Q: The target is tRNA threonylcarbamoyladenosine biosynthesis protein TsaE, from Gemmatimonadota: MTRPLVPALAADSRLVLDEDELRQWGIRFGQAAVAPLVVTLSGDLGAGKTTLAQAICAGYGVSDAVTSPTYALVQEYLSPRSVVYHIDLYRLESEKQLTNIGWDEIVSGNGLVIIEWPERAGERLPPHVPIALEYEPGDPTRRILLAG

The starting minibinder is: QIPPALAIIKGPSATLTLEVDGDPVEVRVSVRRDADGRPRVSAVASADSDWEVVEARAGVSEDADDGSIIAVINPRFRKRPQ

The predicted pose of the binder on its target:
């Protein structure tokens, strides 16, 4: 059994970024992404998970406006490179909701899957690239991005 | 199947530690440029490891300002013969 992705932690696994730098980083990540890929975005409410999701989608070639799916749990977008699913589990109430949205088909398919609040998926979380965002203590304009 | 690995590379290479069947495996990810000047990456497991990389597909993005590279790598491993 292999672990979820362990990024190049020896390189720069911890970055302190303002909002523009976060957006730029997300665009570059999206440009490098190769489907099938599951990416999880965890961390503090308001730390930039949706901003990062939008940037990743943009870098991956999604031209549509990307918004948080919230109550719908999932939004589907198209890129020339593949289908893209943006999933936000903040309002997840039961594991049945995952089945109802077609979770297994989505996470094992051939697209890019971006999951906010991945801890809510529990044992149903597939192998993935984990990214976490935390507030920078004492500086509300910056956050810490942890890839790993 | 091994999940994709993320490498952030600021020089000629970076080293990742991946887990393969419970074993930590050090993998060197190296950057080279093809004939068109585009960055490409390759992945090689440490010679001391019981595992070798037999294929590593990667997507790459280079920062125009500082030259750093984000690589998303799909390594495939095989146990070395003893």
């Amino acid at each position: 059994m292999t672990r979820p992705l362990v990024p190049a932690l020896a390189a720069d696994s911890r970055l302190v970024l303002d909002e523009d730098e976060l957006r730029q980083w997300g665009i570059r990540f999206g440009q490098a992404a190769v489907a099938p890929l599951v990416v999880t975005l965890s961390g503090d409410l308001g730390a930039g998970k949706t901003t990062l999701a939008q940037a990743i989608c943009a870098g991956y070639g999604v031209s549509d406006a990307v918004t948080s799916p919230t109550y719908a749990l999932v939004q589907e977008y198209l890129s020339p490179r593949s289908v893209v699913y943006h999933i936000d589990l903040y309002r997840l109430e039961s594991e049945k909701q995952l089945t109802n949205i077609g979770w297994d088909e989505i996470v094992s398919g051939n697209g890019l899957v971006i999951i906010e609040w991945p801890e809510r998926a529990g044992e149903r979380l597939p192998p993935h690239v984990p990214i976490a965002l935390e507030y920078e203590p004492g500086d509300p304009t910056r956050r810490i991005l942890l890839a790993g | 199947q091994i999940p994709p690995a993320l490498a952030i590379i600021k020089g000629p290479s970076a080293t990742l530690t991946l887990e393969v069947d419970g074993d930590p495996v050090e993998v060197r990810v190296s950057v080279r440029r093809d004939a068109d000047g585009r960055p490409r990456v390759s992945a090689v497991a440490s010679a001391d490891s019981d595992w070798e990389v037999v294929e590593a597909r990667a997507g790459v993005s280079e920062d125009a300002d500082d030259g750093s590279i984000i690589a998303v790598i799909n390594p495939r491993f095989r146990k070395r013969p003893q």

A: None of these binders has been made or assayed, so every structure and binding effect here is a prediction.

Q: What does the binder edit N74Q do?

A: Predicted affinity increases sharply. N74, on the binder's sixth strand, only grazes target V34, whereas Q74 hydrogen-bonds to the backbone of target V34 and P36. Glutamine's extra methylene probably brings the amide within reach of that loop. Binder L6 also gains packing on target A147, while binder K10 loses its salt bridge to target D12. This variant becomes the working design.

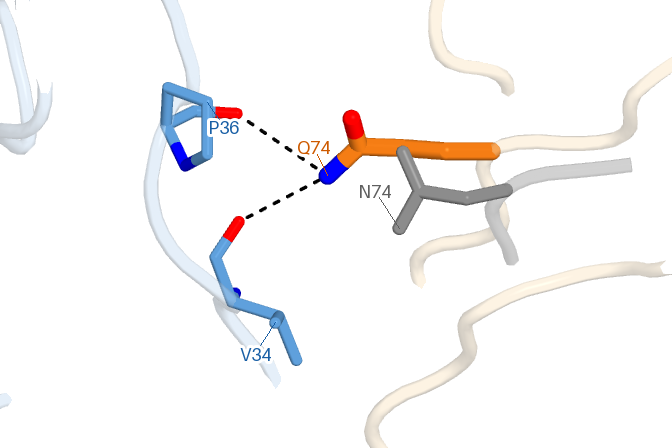
N74Q is shown beside target V34 and P36, with the old side chain in gray, the new one in orange and target residues in blue. The close-ups each come from a single predicted structure, whose polar contacts are dashed; only those that persist from model to model count as bonds in the text.

Q: What about P4L, L6E and E19D together?

A: The variant ranks far worse, with no reliable pose, and is dropped. In the working design, the binder's loop residue P4 rests on target L37, P127, H128 and V129, and L6, on the first strand, lies against target W25, F29, V129 and A147. Binder E19 hardly reaches the target. Burying a glutamate in L6's nonpolar surroundings is a plausible cause, though the edits cannot be separated.

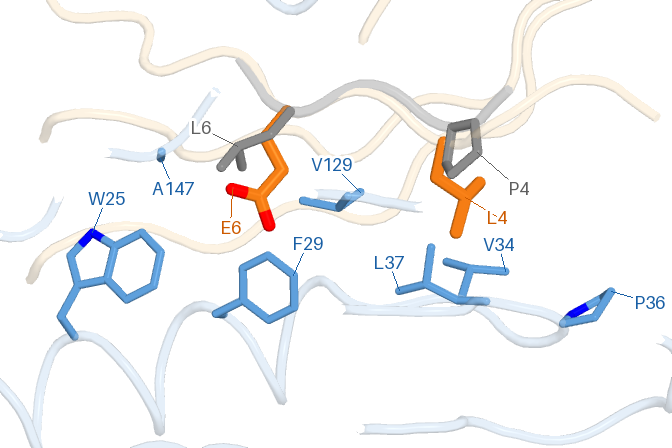
P4L and L6E are overlaid on the earlier design's pose, near target W25, F29, L37 and V129.

Q: How does E62D fare?

A: It scores above the working design and is carried forward. E62, in a binder loop, only brushes target R28. D62 packs against target Q31 and hydrogen-bonds to it, including through the backbone, while binder S61 gives up its own bond to Q31. The shorter side chain seems to fit better beside this target helix.

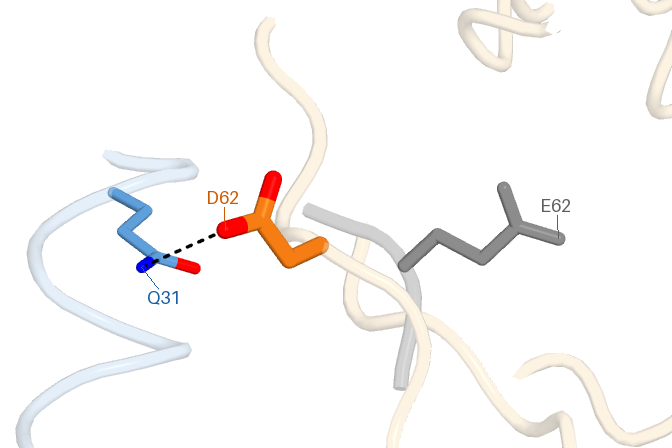
E62D is shown with target Q31.

Q: Suppose L16V, L18Y and G59Y are combined.

A: The predicted effect is strongly negative, and no credible complex emerges. Binder L16 and L18 lie on the second strand, where L16 packs on target L9 and L18 skims target P7. G59, on the fifth strand, just touches target A32 and V34. A tyrosine may not fit where glycine sat, but any of these edits could be responsible. None is kept.

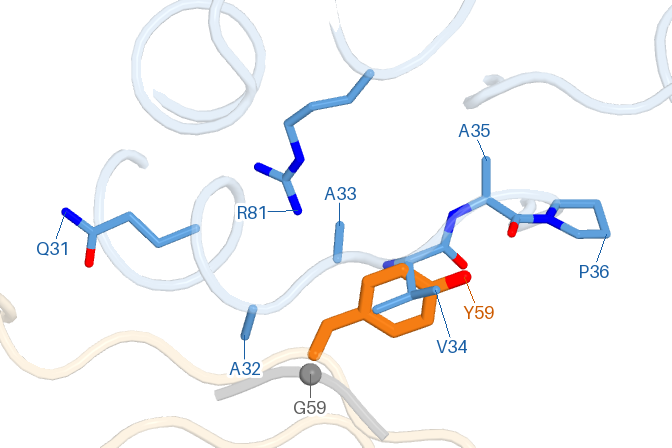
G59Y is placed on the earlier design's pose, beside target residues Q31 through P36.

Q: What happens with S61A?

A: It ranks lower than the working design and is set aside. Alanine packs on target R28 as serine does, and binder S68 gains a hydrogen bond to R28, but neighboring D62 loses its bonds and packing with target Q31. The serine may help position the binder's loop in this sequence context.

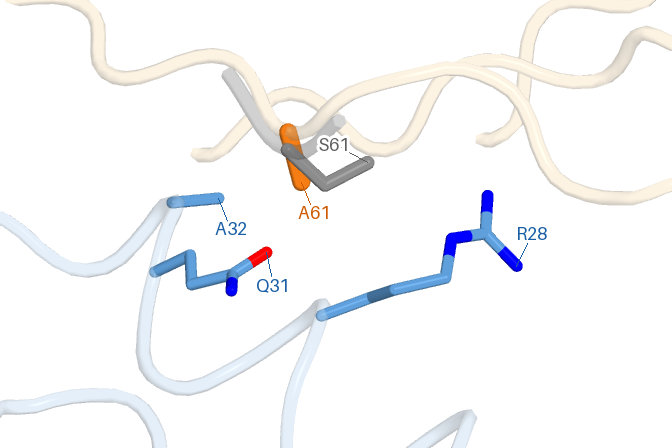
S61A is shown with target R28, Q31 and A32.

Q: And I70M?

A: Predicted affinity is essentially unchanged, so isoleucine stays. On the binder's sixth strand, I70 covers W25, R28, F29 and A32 of the target helix. Methionine keeps these contacts except for A32, and small gains and losses appear elsewhere. Either hydrophobic side chain appears to suit this partly aromatic surface.

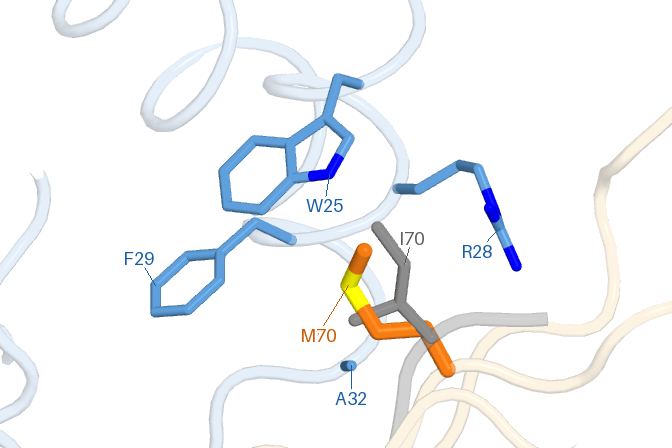
I70M is shown against target W25, R28, F29 and A32.

Q: What does L18M do?

A: It ranks about level with the working design and is not adopted. Binder L18 has only a glancing contact with target P7, and M18 makes no consistent contact. A conservative swap at the rim of the interface probably has little to gain or lose.

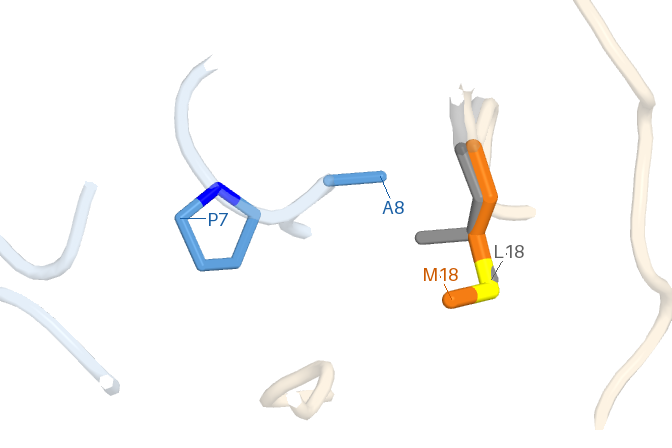
L18M is shown near target P7 and A8.

Q: How about P4Q in the binder?

A: Predicted affinity decreases, and proline is retained. Glutamine still packs on target L37 and adds a hydrogen bond to the backbone of target P36, but it lets go of target P127, H128 and V129. The new bond apparently does not make up for the packing of proline's compact ring.

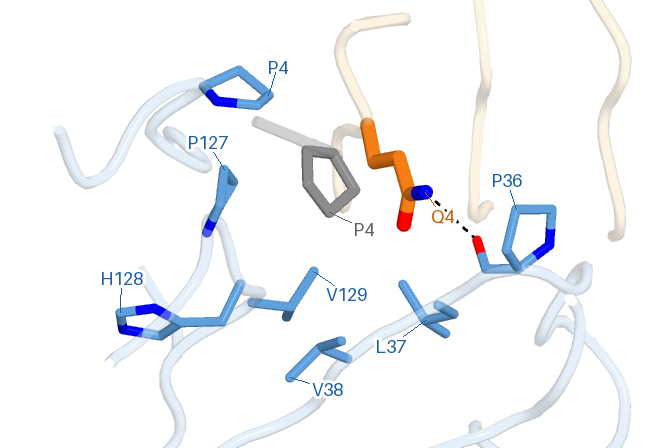
Binder P4Q is shown among target P36, L37, P127, H128 and V129.

Q: What comes of L16W, G22F and I70E together?

A: The variant scores far below the working design, lacks a dependable pose and is discarded. I70E puts a charge where the binder covers target W25 and F29, which is likely costly even with target R28 nearby. However, L16W adds bulk where leucine meets target L9, and G22F replaces a loop glycine that has no regular target contact but may matter for folding. The cause remains open.

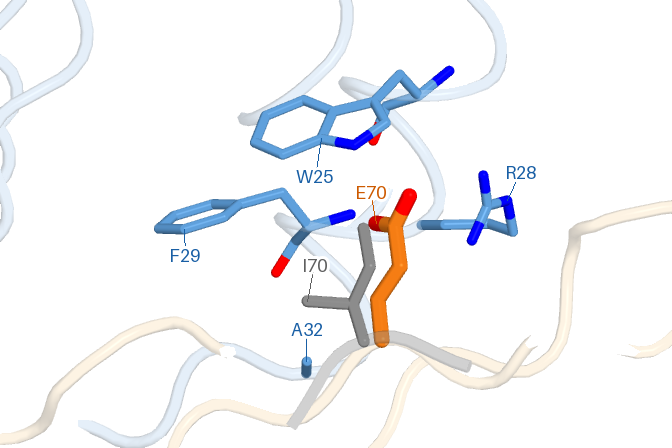
I70E is overlaid on the earlier design's pose, with target W25, R28, F29 and A32.

Q: What is the effect of S68E?

A: The predicted effect is negative, so serine stays. S68, in a binder loop, barely reaches target R28. Glutamate forms a salt bridge and a backbone hydrogen bond with that arginine, while binder A64 stops packing on it. The contacts do not readily explain the decline, though an exposed ion pair often yields little once the water it displaces is accounted for.

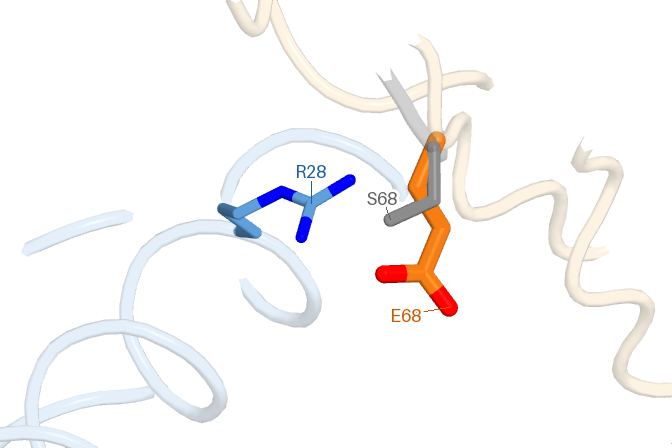
S68E is shown with target R28.

Q: And S61D?

A: This ranks worse than the working design and is not kept. Aspartate preserves serine's packing on target R28 and adds a salt bridge and a backbone hydrogen bond. As with S61A, however, binder D62 loses its hold on target Q31. That shared loss suggests the Q31 contact is worth more than extra bonds to R28.

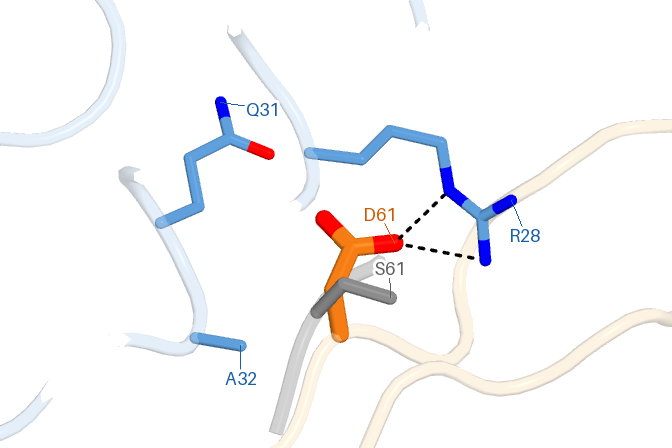
S61D is shown beside target R28, Q31 and A32.

Q: What if P3Q, S61A and I70M are made together?

A: The combination ranks higher and becomes the working design. Binder position 3, in a loop, remains peripheral, with glutamine just grazing target R3 and P127. A61 still packs on target R28, M70 covers target W25, R28 and F29, and binder V72 gains target A33. This time D62 keeps its contacts with target Q31.

Alone, S61A is unfavorable and I70M neutral, and P3Q has no separate variant. The gain therefore belongs to the set, and the contacts offer no clear reason for it.

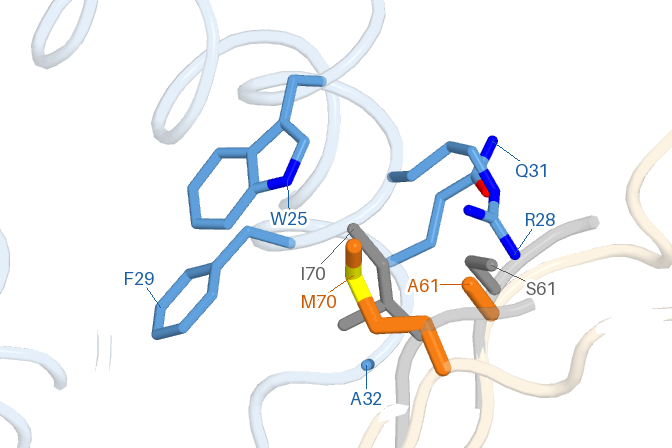
I70M and S61A are shown with target W25, R28, F29, Q31 and A32.

Q: How do L6Q, A61Q and V72H do as a group?

A: Predicted affinity decreases steeply, no trustworthy pose is found, and the edits are dropped. In the working design, binder L6 packs on target W25 and F29 and forms a backbone-to-backbone hydrogen bond with target G148. V72, on the sixth strand, sits against target F29, A32, A33 and L37, and A61 touches target R28. Making both L6 and V72 polar probably disrupts the hydrophobic center, although no edit can be blamed individually.

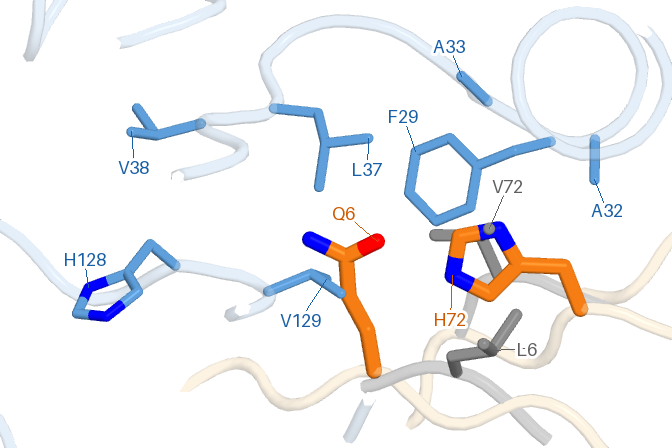
V72H and L6Q are laid onto the earlier design's pose, near target F29, A32, A33, L37 and V129.

Q: What about M70Q?

A: It ranks much lower, so methionine remains. Glutamine keeps the contact with target R28 but loses target W25 and F29, and binder D62 loses packing and a hydrogen bond with target Q31. Glutamine and methionine are similar in length, which points to polarity as the problem. The aromatic rings seem to need a nonpolar partner, as isoleucine also provides.

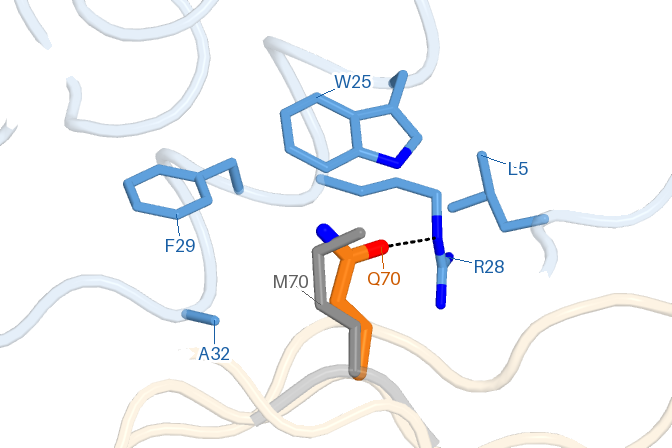
M70Q is shown with target W25, R28, F29 and A32.

Q: What does V72W do?

A: It scores far below the working design, with no convincing pose, and is left behind. Binder V72 fits among target F29, A32, A33 and L37. Tryptophan is also hydrophobic but much larger, so it probably cannot fit without pushing the proteins apart.

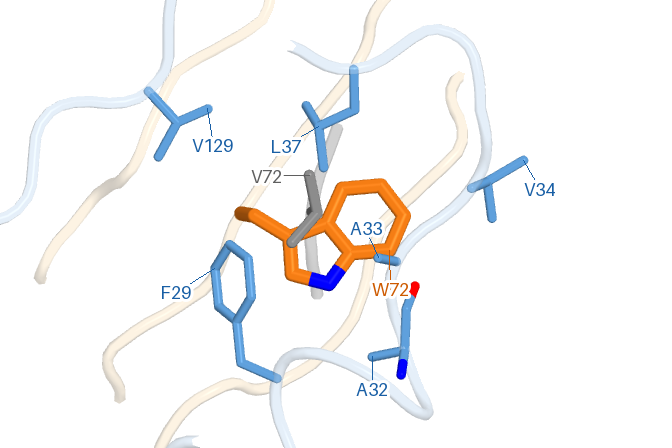
V72W is shown among target F29, A32, A33 and L37.

Q: And V72F?

A: The predicted effect is strongly negative, and valine is kept. Phenylalanine touches the same target residues, F29, A32, A33 and L37, but the binder shifts and its P4 comes away from target P127, H128 and V129. Together with V72W, this suggests a tight site where extra bulk costs packing elsewhere.

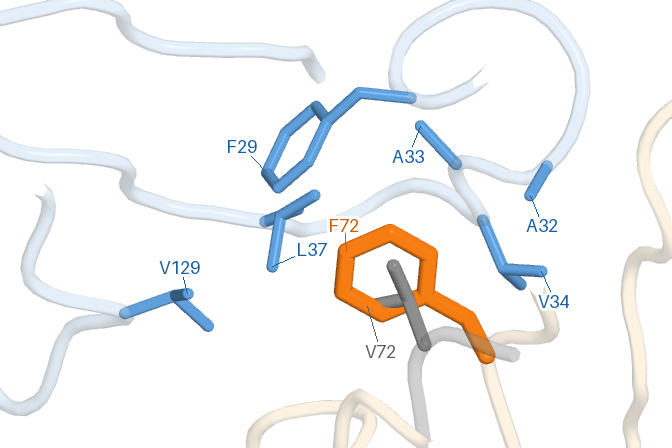
V72F is shown with target F29, A32, A33, L37 and V129.

Q: Which design is best overall?

A: It is the one carrying P3Q, S61A, E62D, I70M and N74Q, which ranks far better than the start and has a confidently predicted interface.

Its sequence is: QIQPALAIIKGPSATLTLEVDGDPVEVRVSVRRDADGRPRVSAVASADSDWEVVEARAGVADDADDGSIMAVIQPRFRKRPQ

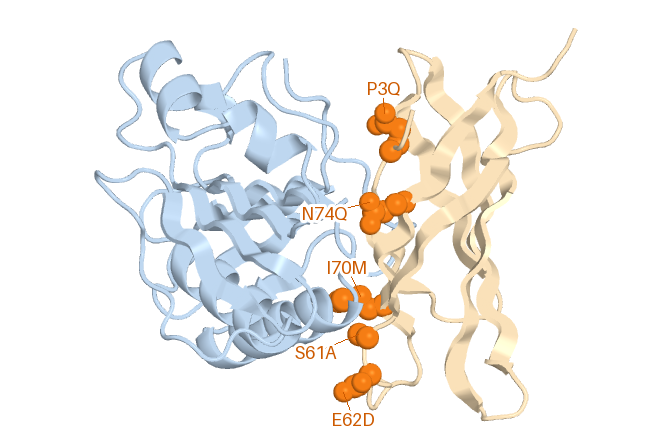
The whole final complex shows the target in pale blue and the binder in pale orange, with side chains that differ from the start as orange spheres.

Q: What does this target want from a binder?

A: The predictions favor a closely fitted hydrophobic center. Binder L6 and a methionine or isoleucine at 70 cover target W25 and F29. A small valine at 72 fits among target F29, A32, A33 and L37, and proline at 4 packs on target L37 and P127 through V129.

Around that center, they favor polar side chains of suitable length: glutamine at 74 to reach the backbone of target V34 and P36, and aspartate at 62 to engage target Q31. The final model also has binder R57 against target V34 and bonded to the A35 backbone, and binder K10 paired with target D12, though no edit probes either.

They disfavor glutamine at 4 or 70, aromatic bulk at 72, and acids at 61 or 68, despite the salt bridges these form with target R28. Polar residues at 6 also look risky, but that evidence comes only from combined edits. Alanine at 61 is favored only in combination, so a change there is best judged by whether binder D62 still holds target Q31.